Designing a minibinder against a bacterial cupin

Target, a bacterial cupin: MRKEGWGMTTEERSRLESLDAVLRSENVRKQIRPIVERIRAELARKKAALMTWESIPLTIFGSPLPAQIRSAWVFVLRAGADTGVERHPNSHQRMMSFEGSGEMRTGDPEQSQPNVLVSNPDAPMECRWISIPRNVWHRPVVGAEADWVVVSFHTVPAEELIEERPDIRTSDRTKQMRYLEQK

Starting minibinder: SLEEAMRGMNPEEKVKFLQSAVTRAIAENKRRFKALGGGPSEEDRREYEAAQRALLAAYQALTRALKEVQRQ

Modelled complex:
Amino acid sequence: MRKEGWGMTTEERSRLESLDAVLRSENVRKQIRPIVERIRAELARKKAALMTWESIPLTIFGSPLPAQIRSAWVFVLRAGADTGVERHPNSHQRMMSFEGSGEMRTGDPEQSQPNVLVSNPDAPMECRWISIPRNVWHRPVVGAEADWVVVSFHTVPAEELIEERPDIRTSDRTKQMRYLEQK
Amino acid sequence: SLEEAMRGMNPEEKVKFLQSAVTRAIAENKRRFKALGGGPSEEDRREYEAAQRALLAAYQALTRALKEVQRQ
């Protein structure tokens, strides 16, 4: 079976299309917008922070999500932010550009691949979505023009999601934290 | 460059120009993405990365132009 150059299977593309259809629903978007505004206001108060986030109750989606999806999140990344490399040892991340634009660099940090994501609804899936398997390093980089709002889906419950980053104390070690514990 | 092409345009003219530029950049991105296929050459990868940067630049320029219109 020929891949479409996205580096994923036909099954994974179908999963992203299902998630996209849910996020295109005006009812769902109306419920996400207040969350975005709340965390945008939080980020404005946290002037030293490069980003902030909130989990999304899965109940707002109203329709069945792919069975693997166990949590959803909104992140707002400040214009000009480069939040560094991270990976998720316990989750496969599927992320879409909800508002604004950015670059999600993936793979080996020394030879990462750029992945530009925009929020134009007419853009094809590969310009709006990225699928990031477990343990794949990724690094969001935001242009100076506007904050970047992303919606991500994960394969573990929100309270179990782990972020792993290089340990600043030693270059050959990493540190793991839970997102809910960071606030 | 987009800046050269827009020299002399008012904000509304810039928005129309940049909407077209984003549409063209999306089409080019789609073409280069398909060209990657299952075994892309180094040149295919470089061309895709260039298309991605062009799309991002056009989208960011459109964001700026829309803000200029809102301020008027």

The structures and binding effects described here all come from computational prediction, not from experiments at the bench.

1. What happens with L55N, a swap in the binder's third helix? Prediction: affinity falls sharply relative to the starting design. L55 rests against the target's V118 and C127, whereas with N55 the binder cannot be placed reliably on the target. Asparagine is close to leucine in size but ends in a polar amide, which is costly to bury without hydrogen-bond partners. That probably makes it a poor match for these nonpolar neighbors. The starting design remains the running best.

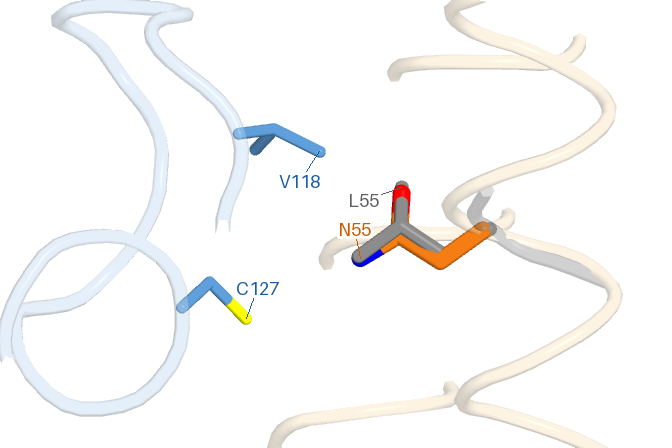
Close-up of L55N laid onto the earlier design's pose, with the old side chain in gray, the new one in orange and target residues V118 and C127 in blue. Throughout, dashed lines are the polar contacts of just the one model drawn; the text goes by what most predictions agree on, which may be fewer bonds.

2. How does N29Y, in the binder's second helix, compare with the running best? Prediction: the variant underperforms in silico. N29 touches the target's C127, and the larger tyrosine reaches P124 and E126 as well. Elsewhere, binder K30 meets target P124, binder Y59 meets target S119, and binder Q52 forms a hydrogen bond to the backbone of target P114. These gains do not explain the decline, but they show that a broader footprint need not improve a design. N29 stays.

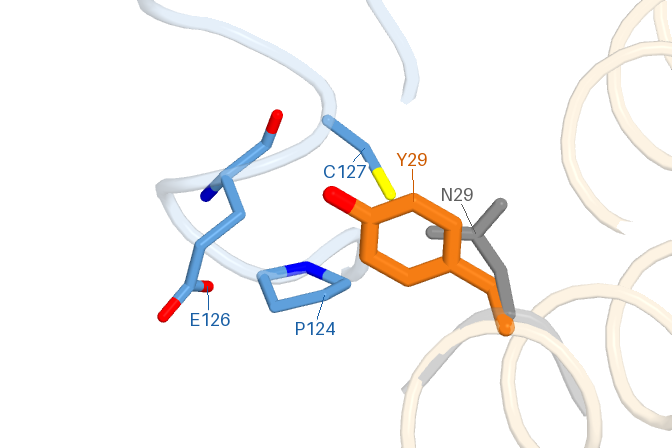
Close-up of N29Y with target residues P124, E126 and C127.

3. What does Q52L do in the third helix? Prediction: the effect is negative. Q52 lies against V116, on a strand of the target, so a hydrophobic leucine might seem a natural partner. Yet the variant has no trustworthy bound arrangement. One possible reason is that a strand can also expose polar backbone groups, which the amide of glutamine can pair with and leucine's side chain cannot. The swap is dropped.

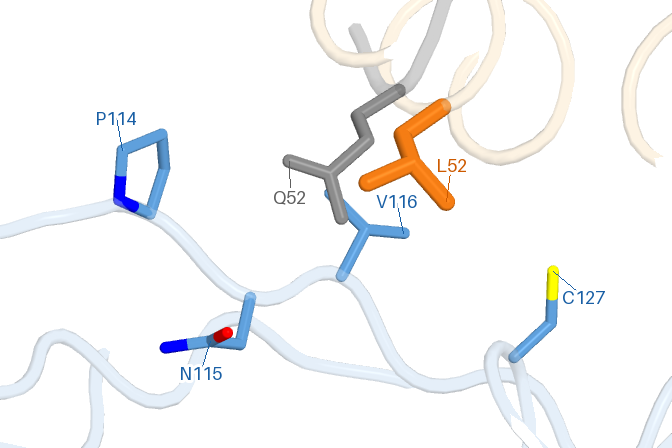
Close-up of Q52L with target residues P114, N115, V116 and C127.

4. Farther along the third helix, what is the effect of T63H? Prediction: the swap is deleterious. T63 only grazes E145 and A146 in a target loop, and with histidine in its place the binder's position becomes uncertain. The imidazole ring is bulkier than threonine's side chain and may not fit beside this loop. Light contact does not necessarily mean there is room to grow. The binder keeps T63.

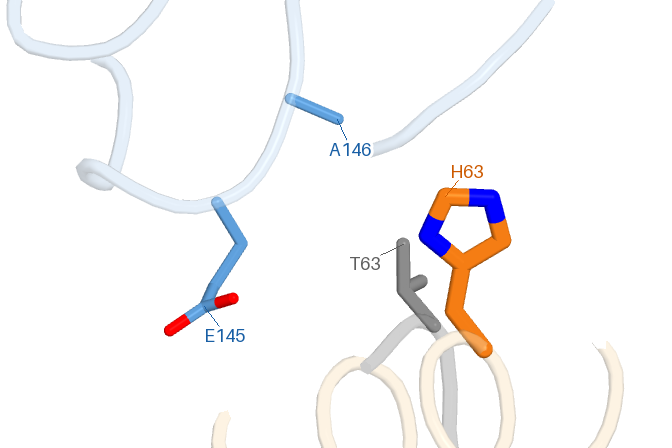
Close-up of T63H with target residues E145 and A146.

5. How does the binder respond to Q60N, which shortens a third-helix side chain by one carbon? Prediction: affinity falls. Both Q60 and N60 contact the target's E145, and in the variant the binder's T63 also settles against it. The contacts alone do not account for the loss. Since the amide group is the same, reach is a plausible cause: asparagine may hold it less favorably against the target loop. The running best is still the starting design.

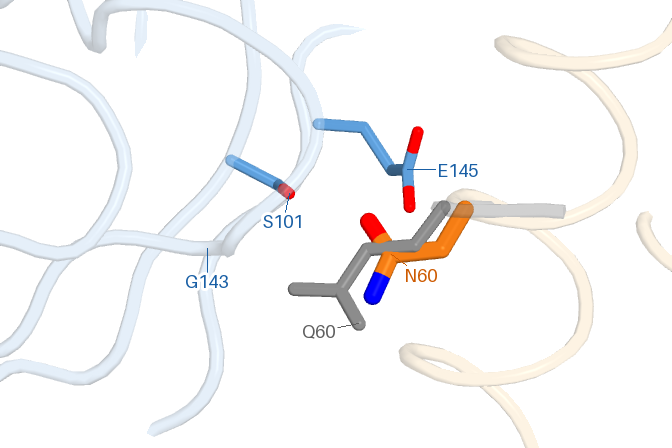
Close-up of Q60N with target residues S101, G143 and E145.

6. What follows from F33I in the second helix? Prediction: the variant outperforms the running best in silico. F33 lies against the target's G5, W6 and E126. Of these, I33 retains only E126, while binder Y59 picks up target S119. That added contact also appears with N29Y, so it is not enough to explain a gain. Isoleucine is still hydrophobic but more compact than the aromatic ring, and it may let the helix sit more comfortably. F33I is carried forward.

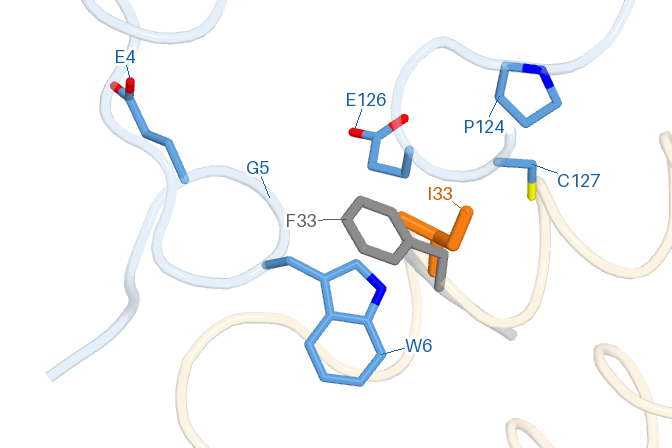
Close-up of F33I with target residues E4, G5, W6, P124, E126 and C127.

7. With I33 in place, how does R64F fare in the third helix? Prediction: the effect is negative. R64 lies alongside the target's E145 and forms a salt bridge with it, whereas F64 makes no lasting contact with the target. An uncharged ring cannot replace the attraction between arginine and glutamate, so the missing charge pair is the likely cause. R64 is retained.

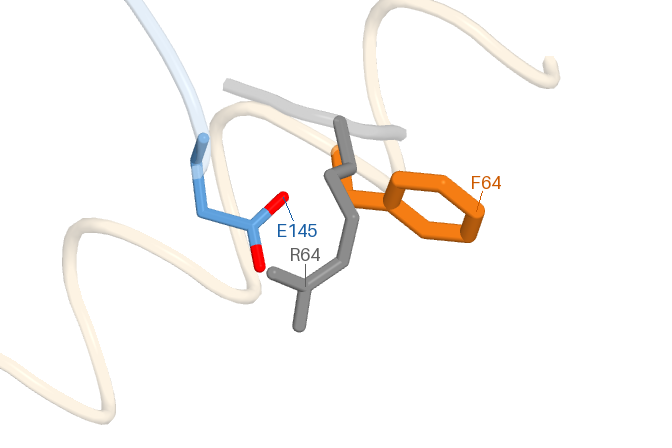
Close-up of R64F with target residue E145.

8. What about L55M, which puts an unbranched side chain at this third-helix position? Prediction: affinity falls. Leucine contacts the target's V118 and C127. Methionine keeps C127 but trades V118 for V116, and binder Y59 loses its contact with target S119. Because methionine is also nonpolar, the result suggests that shape matters here as well as hydrophobicity, with the longer, more flexible chain fitting less snugly. The F33I design remains the running best.

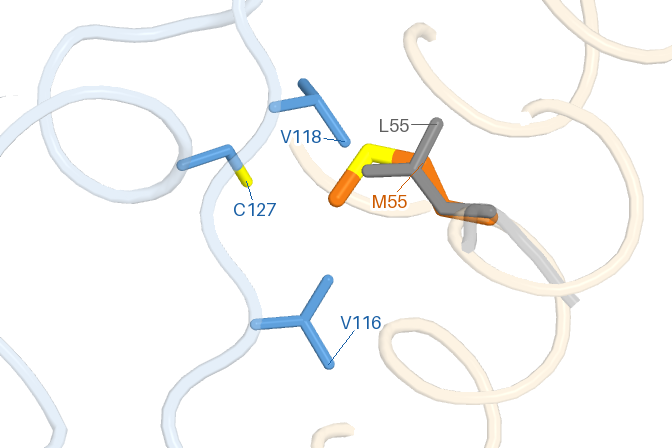
Close-up of L55M with target residues V116, V118 and C127.

9. Back in the second helix, what does I33L do? Prediction: the swap is deleterious. Both residues rest against the target's E126, so the contacts offer no explanation. The two are isomers, with isoleucine branching next to the backbone and leucine one carbon farther out. The site may be sensitive to exactly where that bulk sits. I33 stays.

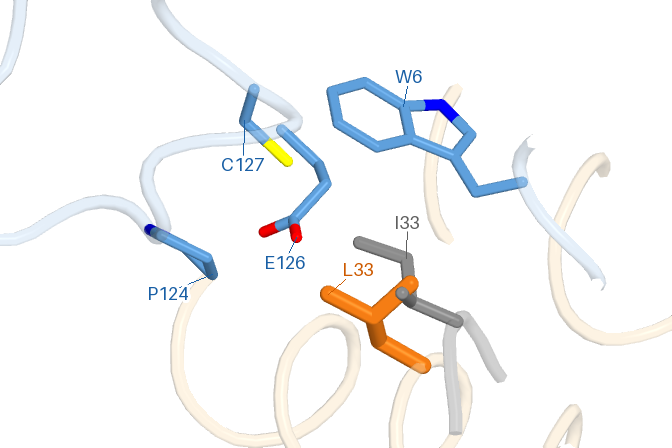
Close-up of I33L with target residues W6, P124, E126 and C127.

10. How does I33P perform at the same position? Prediction: it underperforms in silico by a wide margin. Where I33 meets the target's E126, P33 has no consistent partner, and the contact between binder Y59 and target S119 disappears. Proline has little reach and lacks the backbone NH needed for regular helical hydrogen bonding. It probably both removes useful packing and disturbs the second helix. The swap is discarded.

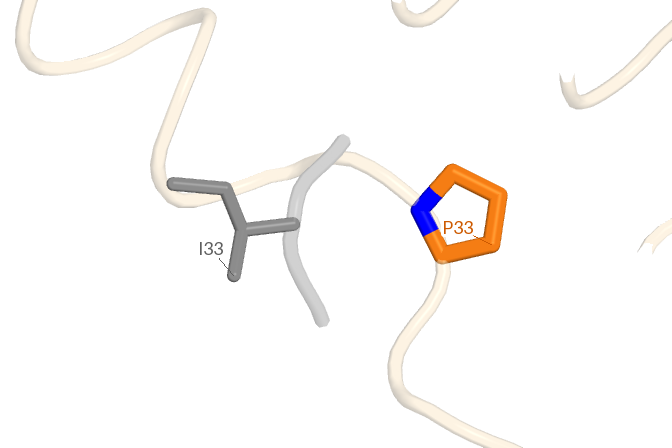
Close-up of I33P, with the old binder laid onto the new pose and no target residues drawn.

11. What is the effect of I33S, which makes this position small and polar? Prediction: affinity falls steeply. S33 gives up the contact with target E126 and instead hydrogen-bonds to the backbone of target G5 and W6. The binder shifts: its I26 gains target C127, its L55 loses that residue, and its Y59 loses target S119. The new hydrogen bonds apparently cannot make up for isoleucine's nonpolar bulk. The running best keeps I33.

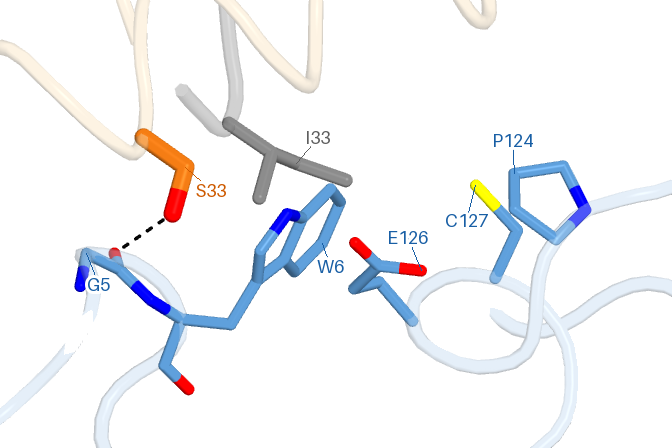
Close-up of I33S with target residues G5, W6, P124, E126 and C127.

12. What does G38P do in the loop between the binder's second and third helices? Prediction: the effect is positive. G38 only brushes the target's M1 and R2, and P38 is similarly peripheral, adding a faint touch with G5. So small a change in contact hardly explains the gain. Glycine is very flexible while proline restricts the backbone, so the swap may steady the loop in a useful shape. Unlike position 33, this site has no helix to interrupt. G38P joins F33I in the running best.

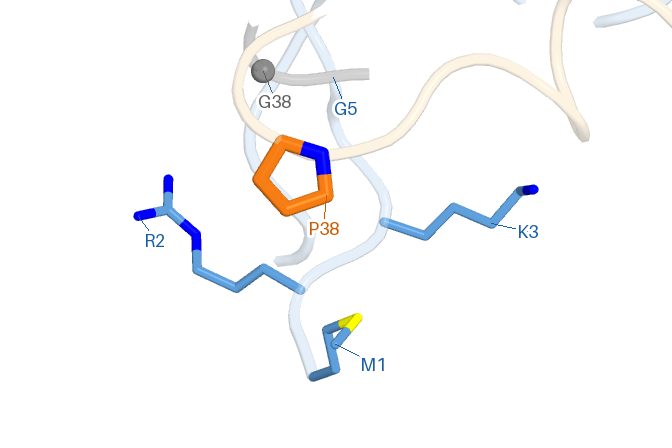
Close-up of G38P with target residues M1, R2, K3 and G5.

13. On this new background, how does L55V fare in the third helix? Prediction: the swap is strongly deleterious. L55 reaches the target's V118 and C127, but with valine no dependable binding arrangement emerges. Valine is shorter and less favorable in helices, and it may leave a gap against the target. Taken with the asparagine and methionine variants, this suggests that the site needs leucine's combination of length, shape and nonpolar character. L55 is kept.

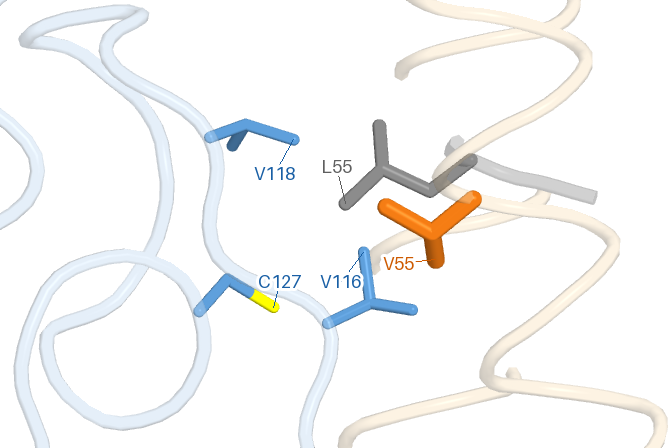
Close-up of L55V with target residues V116, V118 and C127.

14. What happens when Q60F places an aromatic ring in the third helix? Prediction: the effect is strongly negative. Q60 sits against the target's E145, whereas the F60 variant cannot be positioned on the target with any certainty. A bulky ring with no hydrogen-bonding groups is probably ill suited to this polar loop. Since asparagine also underperforms in silico, both the length and the polarity of glutamine seem to matter. The running best is unchanged.

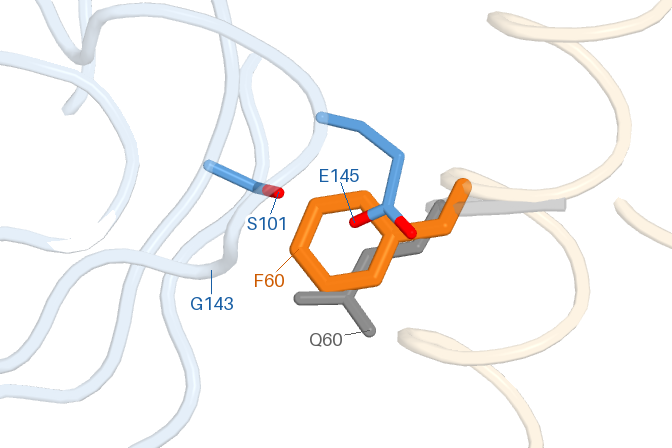
Close-up of Q60F with target residues S101, G143 and E145.

15. How does K30T, in the second helix, compare with the running best? Prediction: affinity rises. In the running best, K30 touches the target's P124 and hydrogen-bonds to the backbone of its D122. T30 keeps only the P124 contact, and the binder shifts. Binder I33 gains target W6, while binder R45 and Y48 leave it. Y48 now lies against target Q113 and hydrogen-bonds to the backbone of target P114, and binder L55 loses target C127. The shorter threonine may permit a better overall seating that outweighs the lost hydrogen bond. K30T is carried forward.

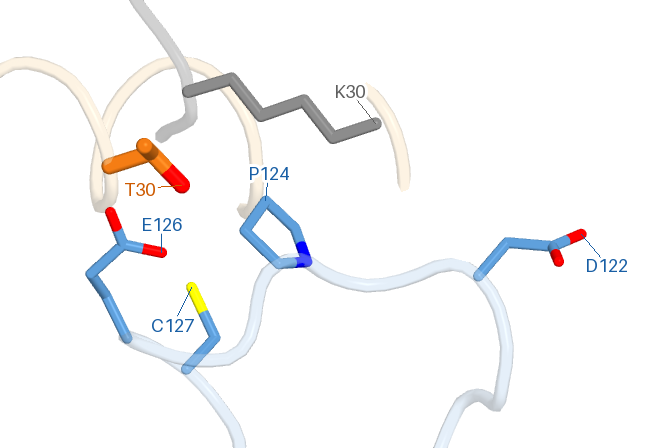
Close-up of K30T with target residues D122, P124, E126 and C127.

The best design overall combines K30T, F33I and G38P, and its predicted affinity is far above that of the start, with a confidently modelled interface.

Final minibinder: SLEEAMRGMNPEEKVKFLQSAVTRAIAENTRRIKALGPGPSEEDRREYEAAQRALLAAYQALTRALKEVQRQ

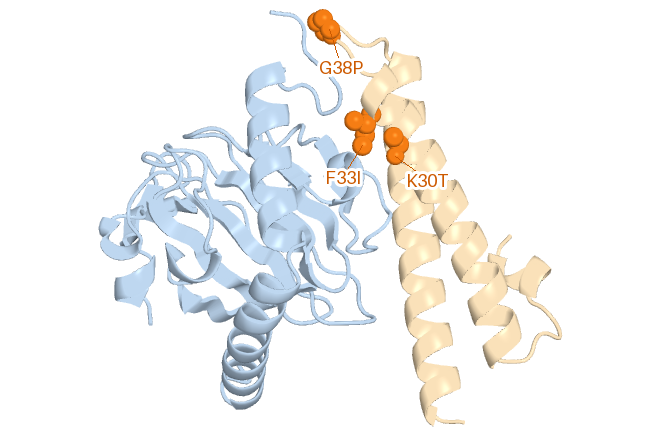
The whole final complex, with the target in pale blue, the binder in pale orange and the side chains that differ from the start as orange spheres.

What does this target want from a binder? On the second helix, the predictions favor compact side chains. I26 covers the target's N120, A123 and P124, N29 meets C127, T30 meets P124, and I33 fits against G5, W6 and E126. In the following loop they favor proline over glycine at position 38.

On the third helix, they favor a nonpolar center with polar groups on either side. L55 and L56 cover the target's V116, and L55 and Y59 meet its V118. At one end, Y48 and Q52 hydrogen-bond to the target strand spanning Q113 to V116. At the other, Q60 bonds to the backbone of target A144 and E145, while the positively charged R64 and K67 form salt bridges with E145. Binder positions 26, 48, 56, 59 and 67 are supported by modelled contacts alone, as no variant changes them.

The predictions disfavor tyrosine at 29, histidine at 63, hydrophobic replacements for Q52, Q60 or R64, and shortening Q60. They also disfavor asparagine, valine or methionine at 55, and proline, serine, leucine or phenylalanine in place of I33. Overall, they favor side chains of well-matched shape and polarity over those that simply touch more of the target.